Client: The target is a DUF4142 domain-containing protein from Flammeovirga, possibly just one domain of it: MKKLLLIILLSLSFTFSYGQHHVVVTDINEAYDFYQTSHEGAETALHFISECFDCQTMDCMKENVGLAKNEAEAAMRNAHFAKDETHNAKSQAYLICEVASNQTFDAHDSFHDAKRIFDIASTTLSTAHYAEDMNEMHNHLNEAIDHIKEAIIHLNSGVDGLNGALGELEICKN

The starting design is a 72-residue minibinder: QPFDEALLDEEEQKELEDIKKDFRERLRQIDKDNRESGSYGDDSSDDVDEAVEKAKRDQDDEIERKFSRKRQ

Folding the sequences together gives this model.
Amino acid sequence: MKKLLLIILLSLSFTFSYGQHHVVVTDINEAYDFYQTSHEGAETALHFISECFDCQTMDCMKENVGLAKNEAEAAMRNAHFAKDETHNAKSQAYLICEVASNQTFDAHDSFHDAKRIFDIASTTLSTAHYAEDMNEMHNHLNEAIDHIKEAIIHLNSGVDGLNGALGELEICKN
Amino acid sequence: QPFDEALLDEEEQKELEDIKKDFRERLRQIDKDNRESGSYGDDSSDDVDEAVEKAKRDQDDEIERKFSRKRQ
Repeated sequence: MKKLLLIILLSLSFTFSYGQHHVVVTDINEAYDFYQTSHEGAETALHFISECFDCQTMDCMKENVGLAKNEAEAAMRNAHFAKDETHNAKSQAYLICEVASNQTFDAHDSFHDAKRIFDIASTTLSTAHYAEDMNEMHNHLNEAIDHIKEAIIHLNSGVDGLNGALGELEICKN
Repeated sequence: QPFDEALLDEEEQKELEDIKKDFRERLRQIDKDNRESGSYGDDSSDDVDEAVEKAKRDQDDEIERKFSRKRQ
């Protein structure tokens, strides 16, 4: 009687924990996919900025700045989507693994910072687009490069948090 | 009446996962369509924000509809 009840209680606990573990892992994997799209947008924005420095005319520069701004905004949106998936993961991870929950919280904050800095980069590229001469344009482009590189650092810190959380979830599962 | 994912049974959790999957696919499509248009500027960004907000509202509405016990 008591052994059967214990087996039933252990089976229910295992089933519940496995179900929540799967939800958290799914949310983390979706956050990673949005991170990849954000990172690709950031690298593409940097590519278009580098094309500006090879331009011979302001029209060439303004065209490439416009393309860079579009890609920086895509990077911003996908960092925001990664942030939201990480928030979902954090909310469920709290129920099963405190250390993983803390690491998903750190990842969430990193993706939020990346989004915020991509927004600054996009604004800087708008300012560059309306520059009156090439020297002013180059100054704004260098600022935008610095912002995009900083945002990428925050994206990578977010992924470090996601990887840490997955590792801790394996430990808590056991 | 608060909605709590932790209280869903396995079948309900699978349904919720399908709703979330559809929402994520809409977000990816919105982003892809905007990037392929080549548009830039505040008007384009506002249109994307509107589409994302609508997708979120549609997800929230479907979750409420499916888990408000109206489904048989």

What is the site like?

Consultant: It is helical and rich in acidic residues, including the target's Asp27, Glu30, Glu71 and Glu85, with Arg77 offering a positive charge and Phe34 and Phe81 an aromatic surface. The binder meets it with two helices and the loop between them. Every structure and outcome here is computed, not measured.

Client: In the first round, suppose the starting design acquires R24Y. Which way would binding move?

Consultant: Downward, most likely. Arg24, in the binder's first helix, forms salt bridges with the target's Asp27 and Glu85. Tyrosine still packs against target Glu30 and Phe34 and hydrogen-bonds to Asp33, but the bridges go and the pose shifts. A neutral ring may suit this acidic patch less well.

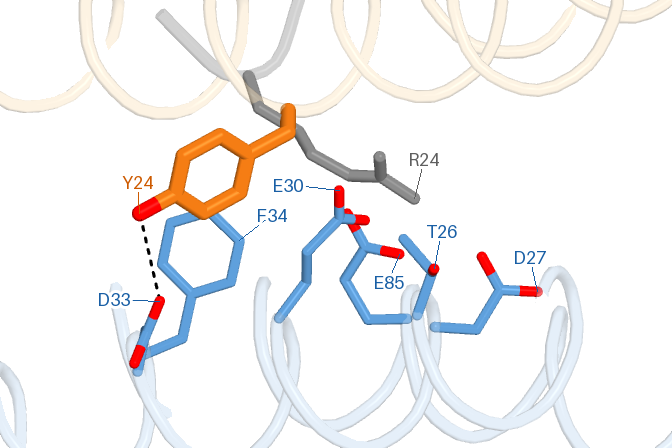
R24Y near target Asp27, Asp33 and Glu85, with the old side chain gray, the new one orange and target residues blue. Here and below, any dashes link polar atoms that lie close in one sampled model; the discussion ignores those that don't recur across predictions.

Client: Will E17L with D31S let the binder engage more strongly?

Consultant: No, far less strongly by prediction, with no reliable pose. Both sit in the first helix, where Glu17 only grazes the target, while Asp31 pairs with target Arg77 and hydrogen-bonds to Asn78. Serine cannot supply that charge, though either mutation could be responsible.

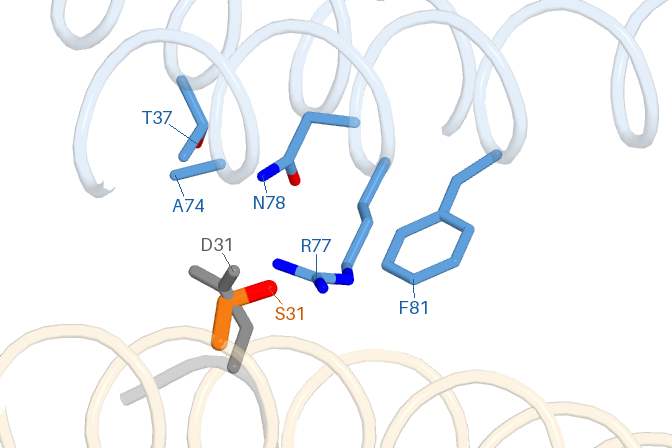
D31S near target Arg77 and Asn78.

Client: Tell me if L27F with R35N compromises binding.

Consultant: Yes, severely in the model, which finds no convincing pose. In the first helix, Leu27 rests on target Phe81 and Arg35 bridges to target Glu71. Added bulk, lost charge or both may be the cause.

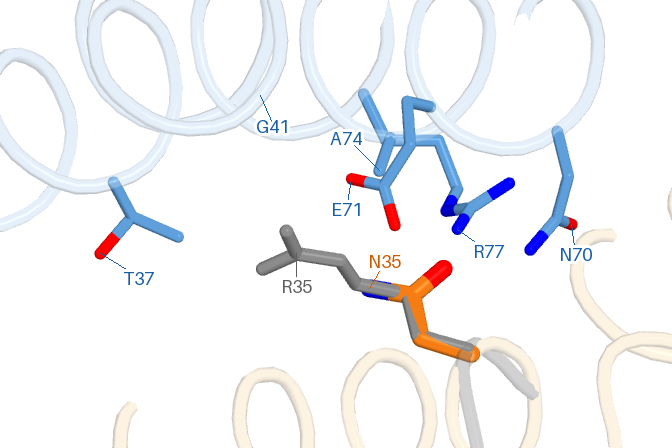
R35N, overlaid on the earlier pose, near target Glu71 and Ala74.

Client: Is Y40D an improvement?

Consultant: No, a predicted step backward. The binder's loop residue Tyr40 lies against target Gly66 and His129, whereas aspartate scarcely reaches Gly66. Lost packing is a plausible reason.

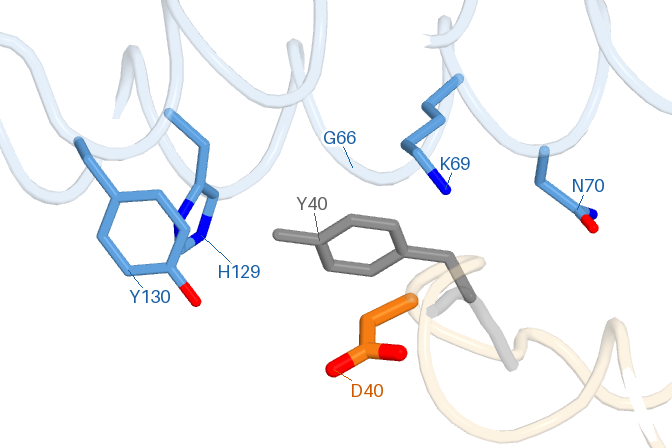
Y40D near target Gly66 and His129.

Client: Claim: the variant with Q13R and D31R binds about as well as the starting design. True or false?

Consultant: False; it is predicted to bind far worse, without a dependable pose. Gln13, in the first helix, only brushes the target. Arginine at 31 would face target Arg77, so I suspect repulsion, but the mutations are not separated.

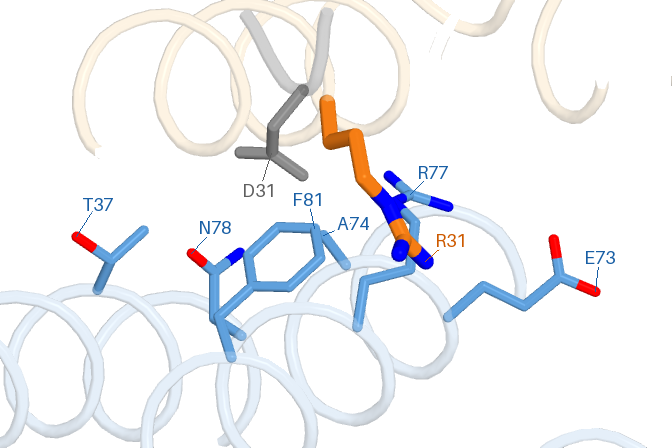
D31R, overlaid on the earlier pose, near target Arg77 and Asn78.

Client: How would E17R change the interaction?

Consultant: It would greatly weaken it, the model suggests. Glutamate grazes target His22 and Val23, and arginine grazes only His22. That small difference does not explain the drop.

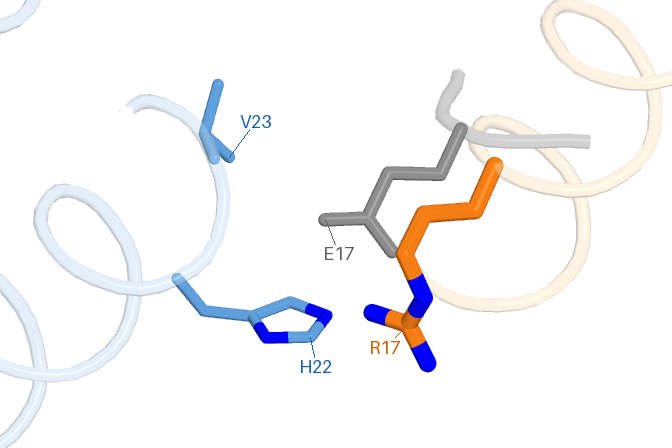
E17R near target His22 and Val23.

Client: And with E17I, which way does binding go?

Consultant: Downward, most likely. Isoleucine packs against target His22 and Val23, and the binder's Lys20 gains a bridge to target Asp27. These added contacts leave the decline unexplained.

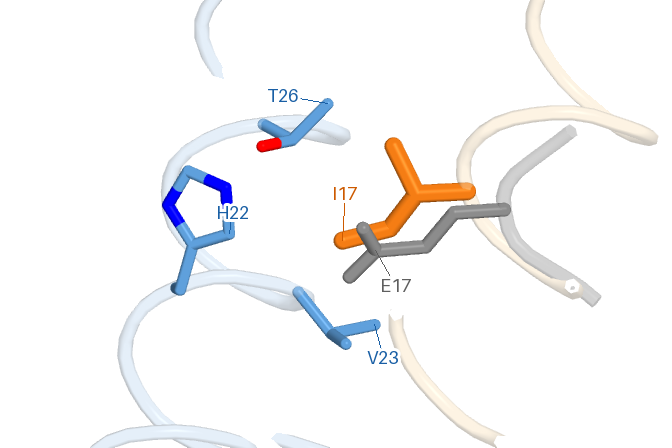
E17I near target His22, Val23 and Thr26.

Client: Will Y40E make the binder hold more tightly?

Consultant: No, the expected hold is weaker. Glutamate gives up the tyrosine's packing and finds no lasting partner, while binder Glu17 ends up near the like-charged target Asp27. Both acids seem poor substitutes for Tyr40.

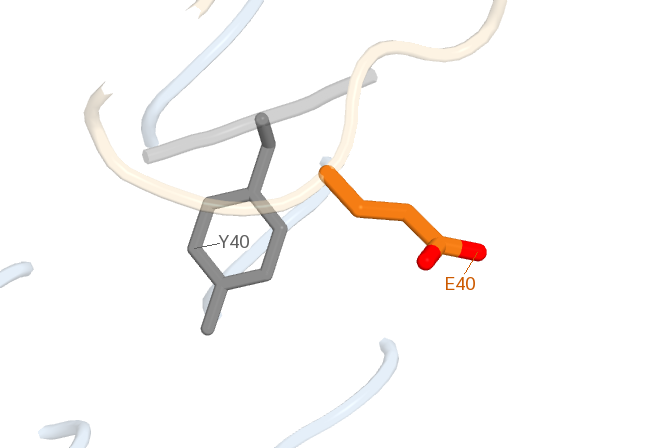
Y40E, with the old binder overlaid on the new pose and no target residue close enough to draw.

Client: Does L27V compromise binding?

Consultant: It doesn't; it strengthens predicted binding and gives the best design so far. Valine still meets target Phe81, but the pose shifts. The binder's Glu5 and Ala6 now reach target Val23 and Gln20, while its Arg24 loses the bridges to Asp27 and Glu85. The smaller side chain may allow a better overall fit.

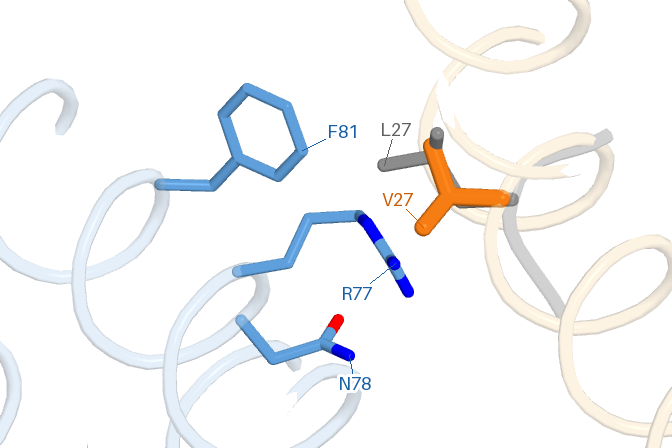
L27V near target Phe81, with the old binder overlaid on the new pose.

Client: Is Q13F an improvement on that L27V design?

Consultant: No, a step backward in the prediction. Phenylalanine turns glancing contacts into packing against target His22, Val23 and Thr26, so the contacts offer no clear reason.

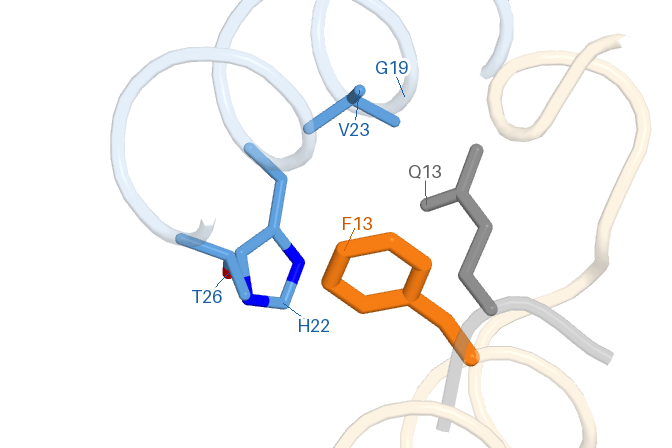
Q13F near target His22, Val23 and Thr26.

Client: True or false: adding E17D and D49Y leaves binding about equal?

Consultant: True, as modelled, and neither is kept. The shorter Asp17 loosens its contact with target Thr26. In the second helix, Tyr49 forfeits the aspartate's bridge to target Arg77, and binder Lys20 loses its bridge to Glu85. Those links appear dispensable in this combination.

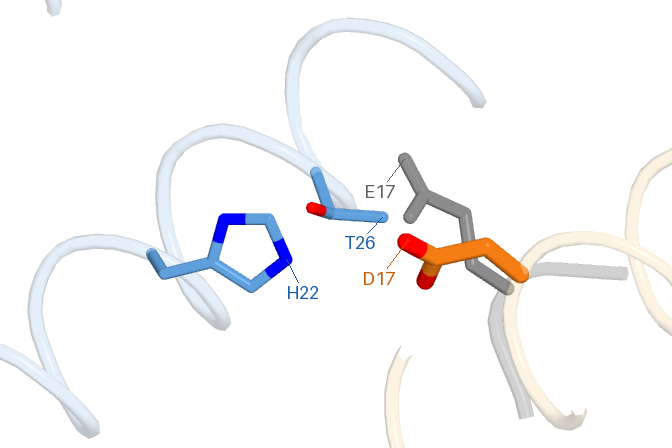
E17D near target His22 and Thr26.

Client: What would R35E do to the interaction?

Consultant: It would weaken it sharply, with no credible pose predicted. Arg35 packs against and bridges to target Glu71, so glutamate probably replaces attraction with repulsion. This time the mutation at 35 acts alone.

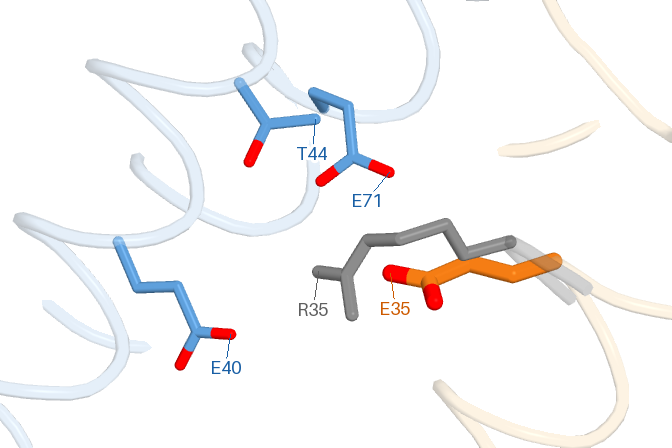
R35E, overlaid on the earlier pose, near target Glu40 and Glu71.

Client: If the best design so far acquires N34Q, where does binding move?

Consultant: Upward, most likely, and the mutation is kept. Asn34, in the first helix, hardly reaches target Asn70. Glutamine, one carbon longer, packs against it and forms a hydrogen bond, so reach seems to matter. The binder's Asp4 also gains a hydrogen bond to target Gln92.

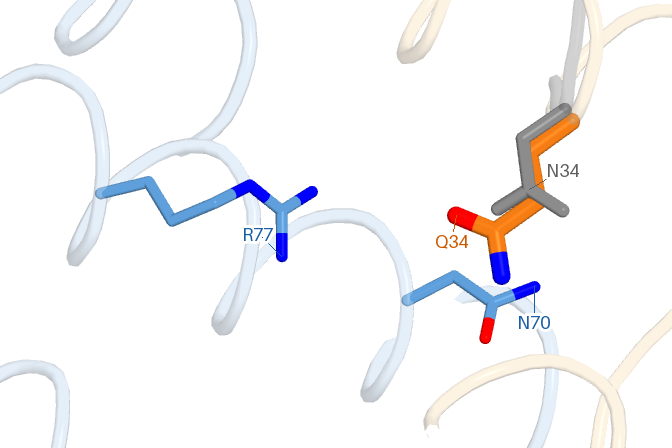
N34Q near target Asn70 and Arg77.

Client: Will E5P with D31E make that design engage more strongly?

Consultant: Yes, according to the prediction, and both carry forward. In the binder's N-terminal loop, proline keeps the contact with target Val23 while removing a negative charge near target Asp27. Glu31 preserves the links to target Arg77 and Asn78 and adds packing on Ala74, though binder Asp4 loses its new hydrogen bond. Either mutation or both could bring the gain.

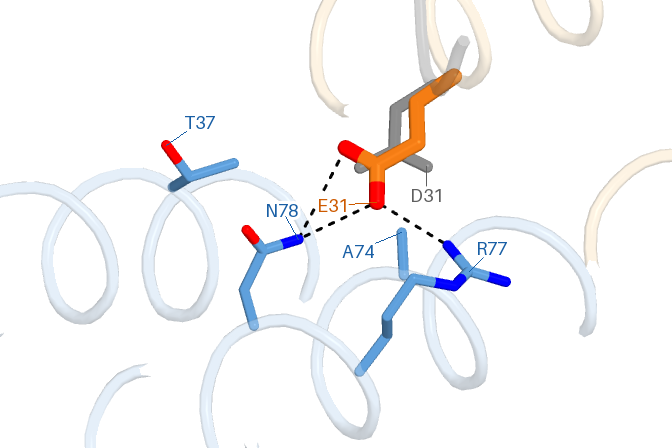
D31E near target Ala74, Arg77 and Asn78.

Client: Tell me if R28K with Y40T compromises binding.

Consultant: No, predicted binding is intact, though the pair is not adopted. Arg28, in the first helix, hydrogen-bonds to target Thr37 and bridges to Glu40; lysine merely packs on Thr37. Threonine at 40 trades the tyrosine's contact with target Glu63 for Leu67 and keeps Gly66, so a ring there appears optional.

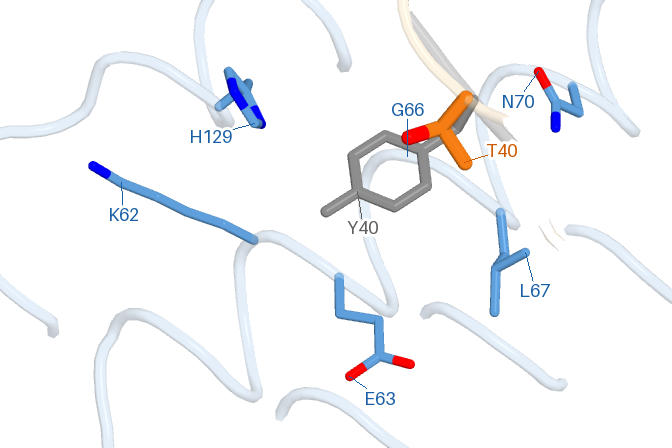
Y40T near target Glu63, Gly66 and Leu67.

Client: Is R71Q an improvement?

Consultant: No, it is predicted to be on par and is not kept. Neither side chain makes lasting target contact from the binder's tail.

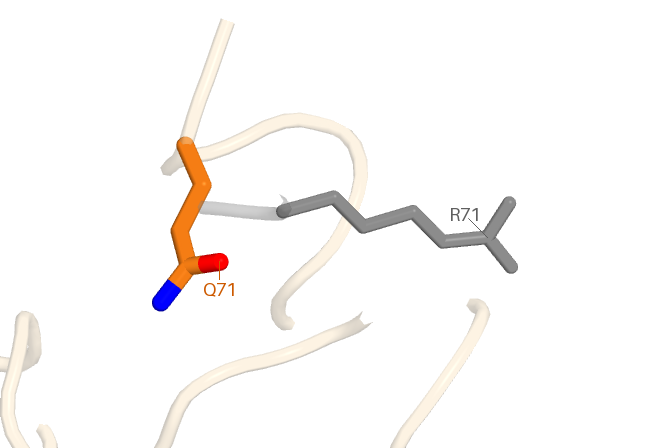
R71Q, with the old binder overlaid on the new pose and no target residue close enough to draw.

Client: Claim: the variant with Y40T and K56F binds about as well as the best design so far.

Consultant: False; it is expected to bind far worse, with no trustworthy pose. Y40T is tolerated alongside R28K, which casts suspicion on K56F or this pairing. Yet Lys56, in the second helix, has no stable target contact, so the contacts cannot explain the loss.

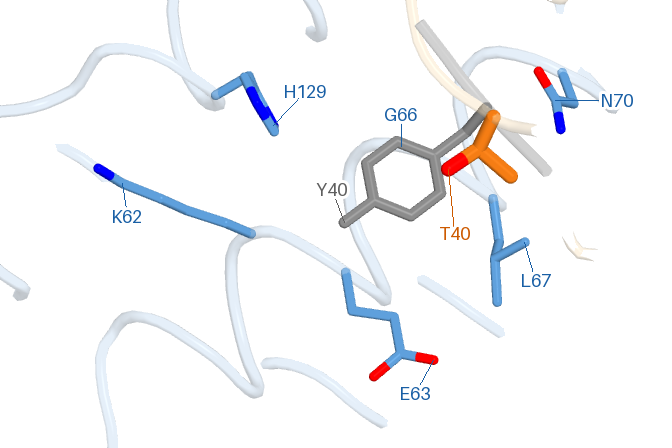
Y40T, overlaid on the earlier pose, near target Glu63, Gly66 and Leu67.

Client: Which design is best overall?

Consultant: The one with E5P, L27V, D31E and N34Q, predicted to bind far better than the start through a confidently modelled interface: QPFDPALLDEEEQKELEDIKKDFRERVRQIEKDQRESGSYGDDSSDDVDEAVEKAKRDQDDEIERKFSRKRQ

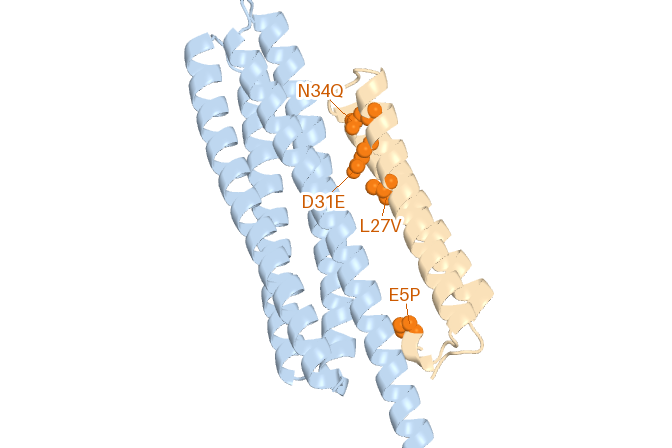
The final complex, with the target pale blue, the binder pale orange and side chains that differ from the start as orange spheres.

Client: What does this target want from a binder?

Consultant: The predictions favor a first helix that matches the site's charges. Binder Lys20, Arg24, Arg28 and Arg35 meet target acids, while Glu31 pairs with target Arg77 and Asn78. Binder Phe23, Val27 and Val52 cover target Phe81, with valine preferred to leucine at 27. Position 34 favors an amide long enough to reach target Asn70, and 40 suits a neutral side chain against target Gly66.

They argue against acids at binder positions 35 and 40, tyrosine at 24, arginine at 17 and, less certainly, losing the acid at 31. Extra hydrophobic contact is no guarantee either: phenylalanine at 13 and isoleucine at 17 both add packing yet lower predicted binding.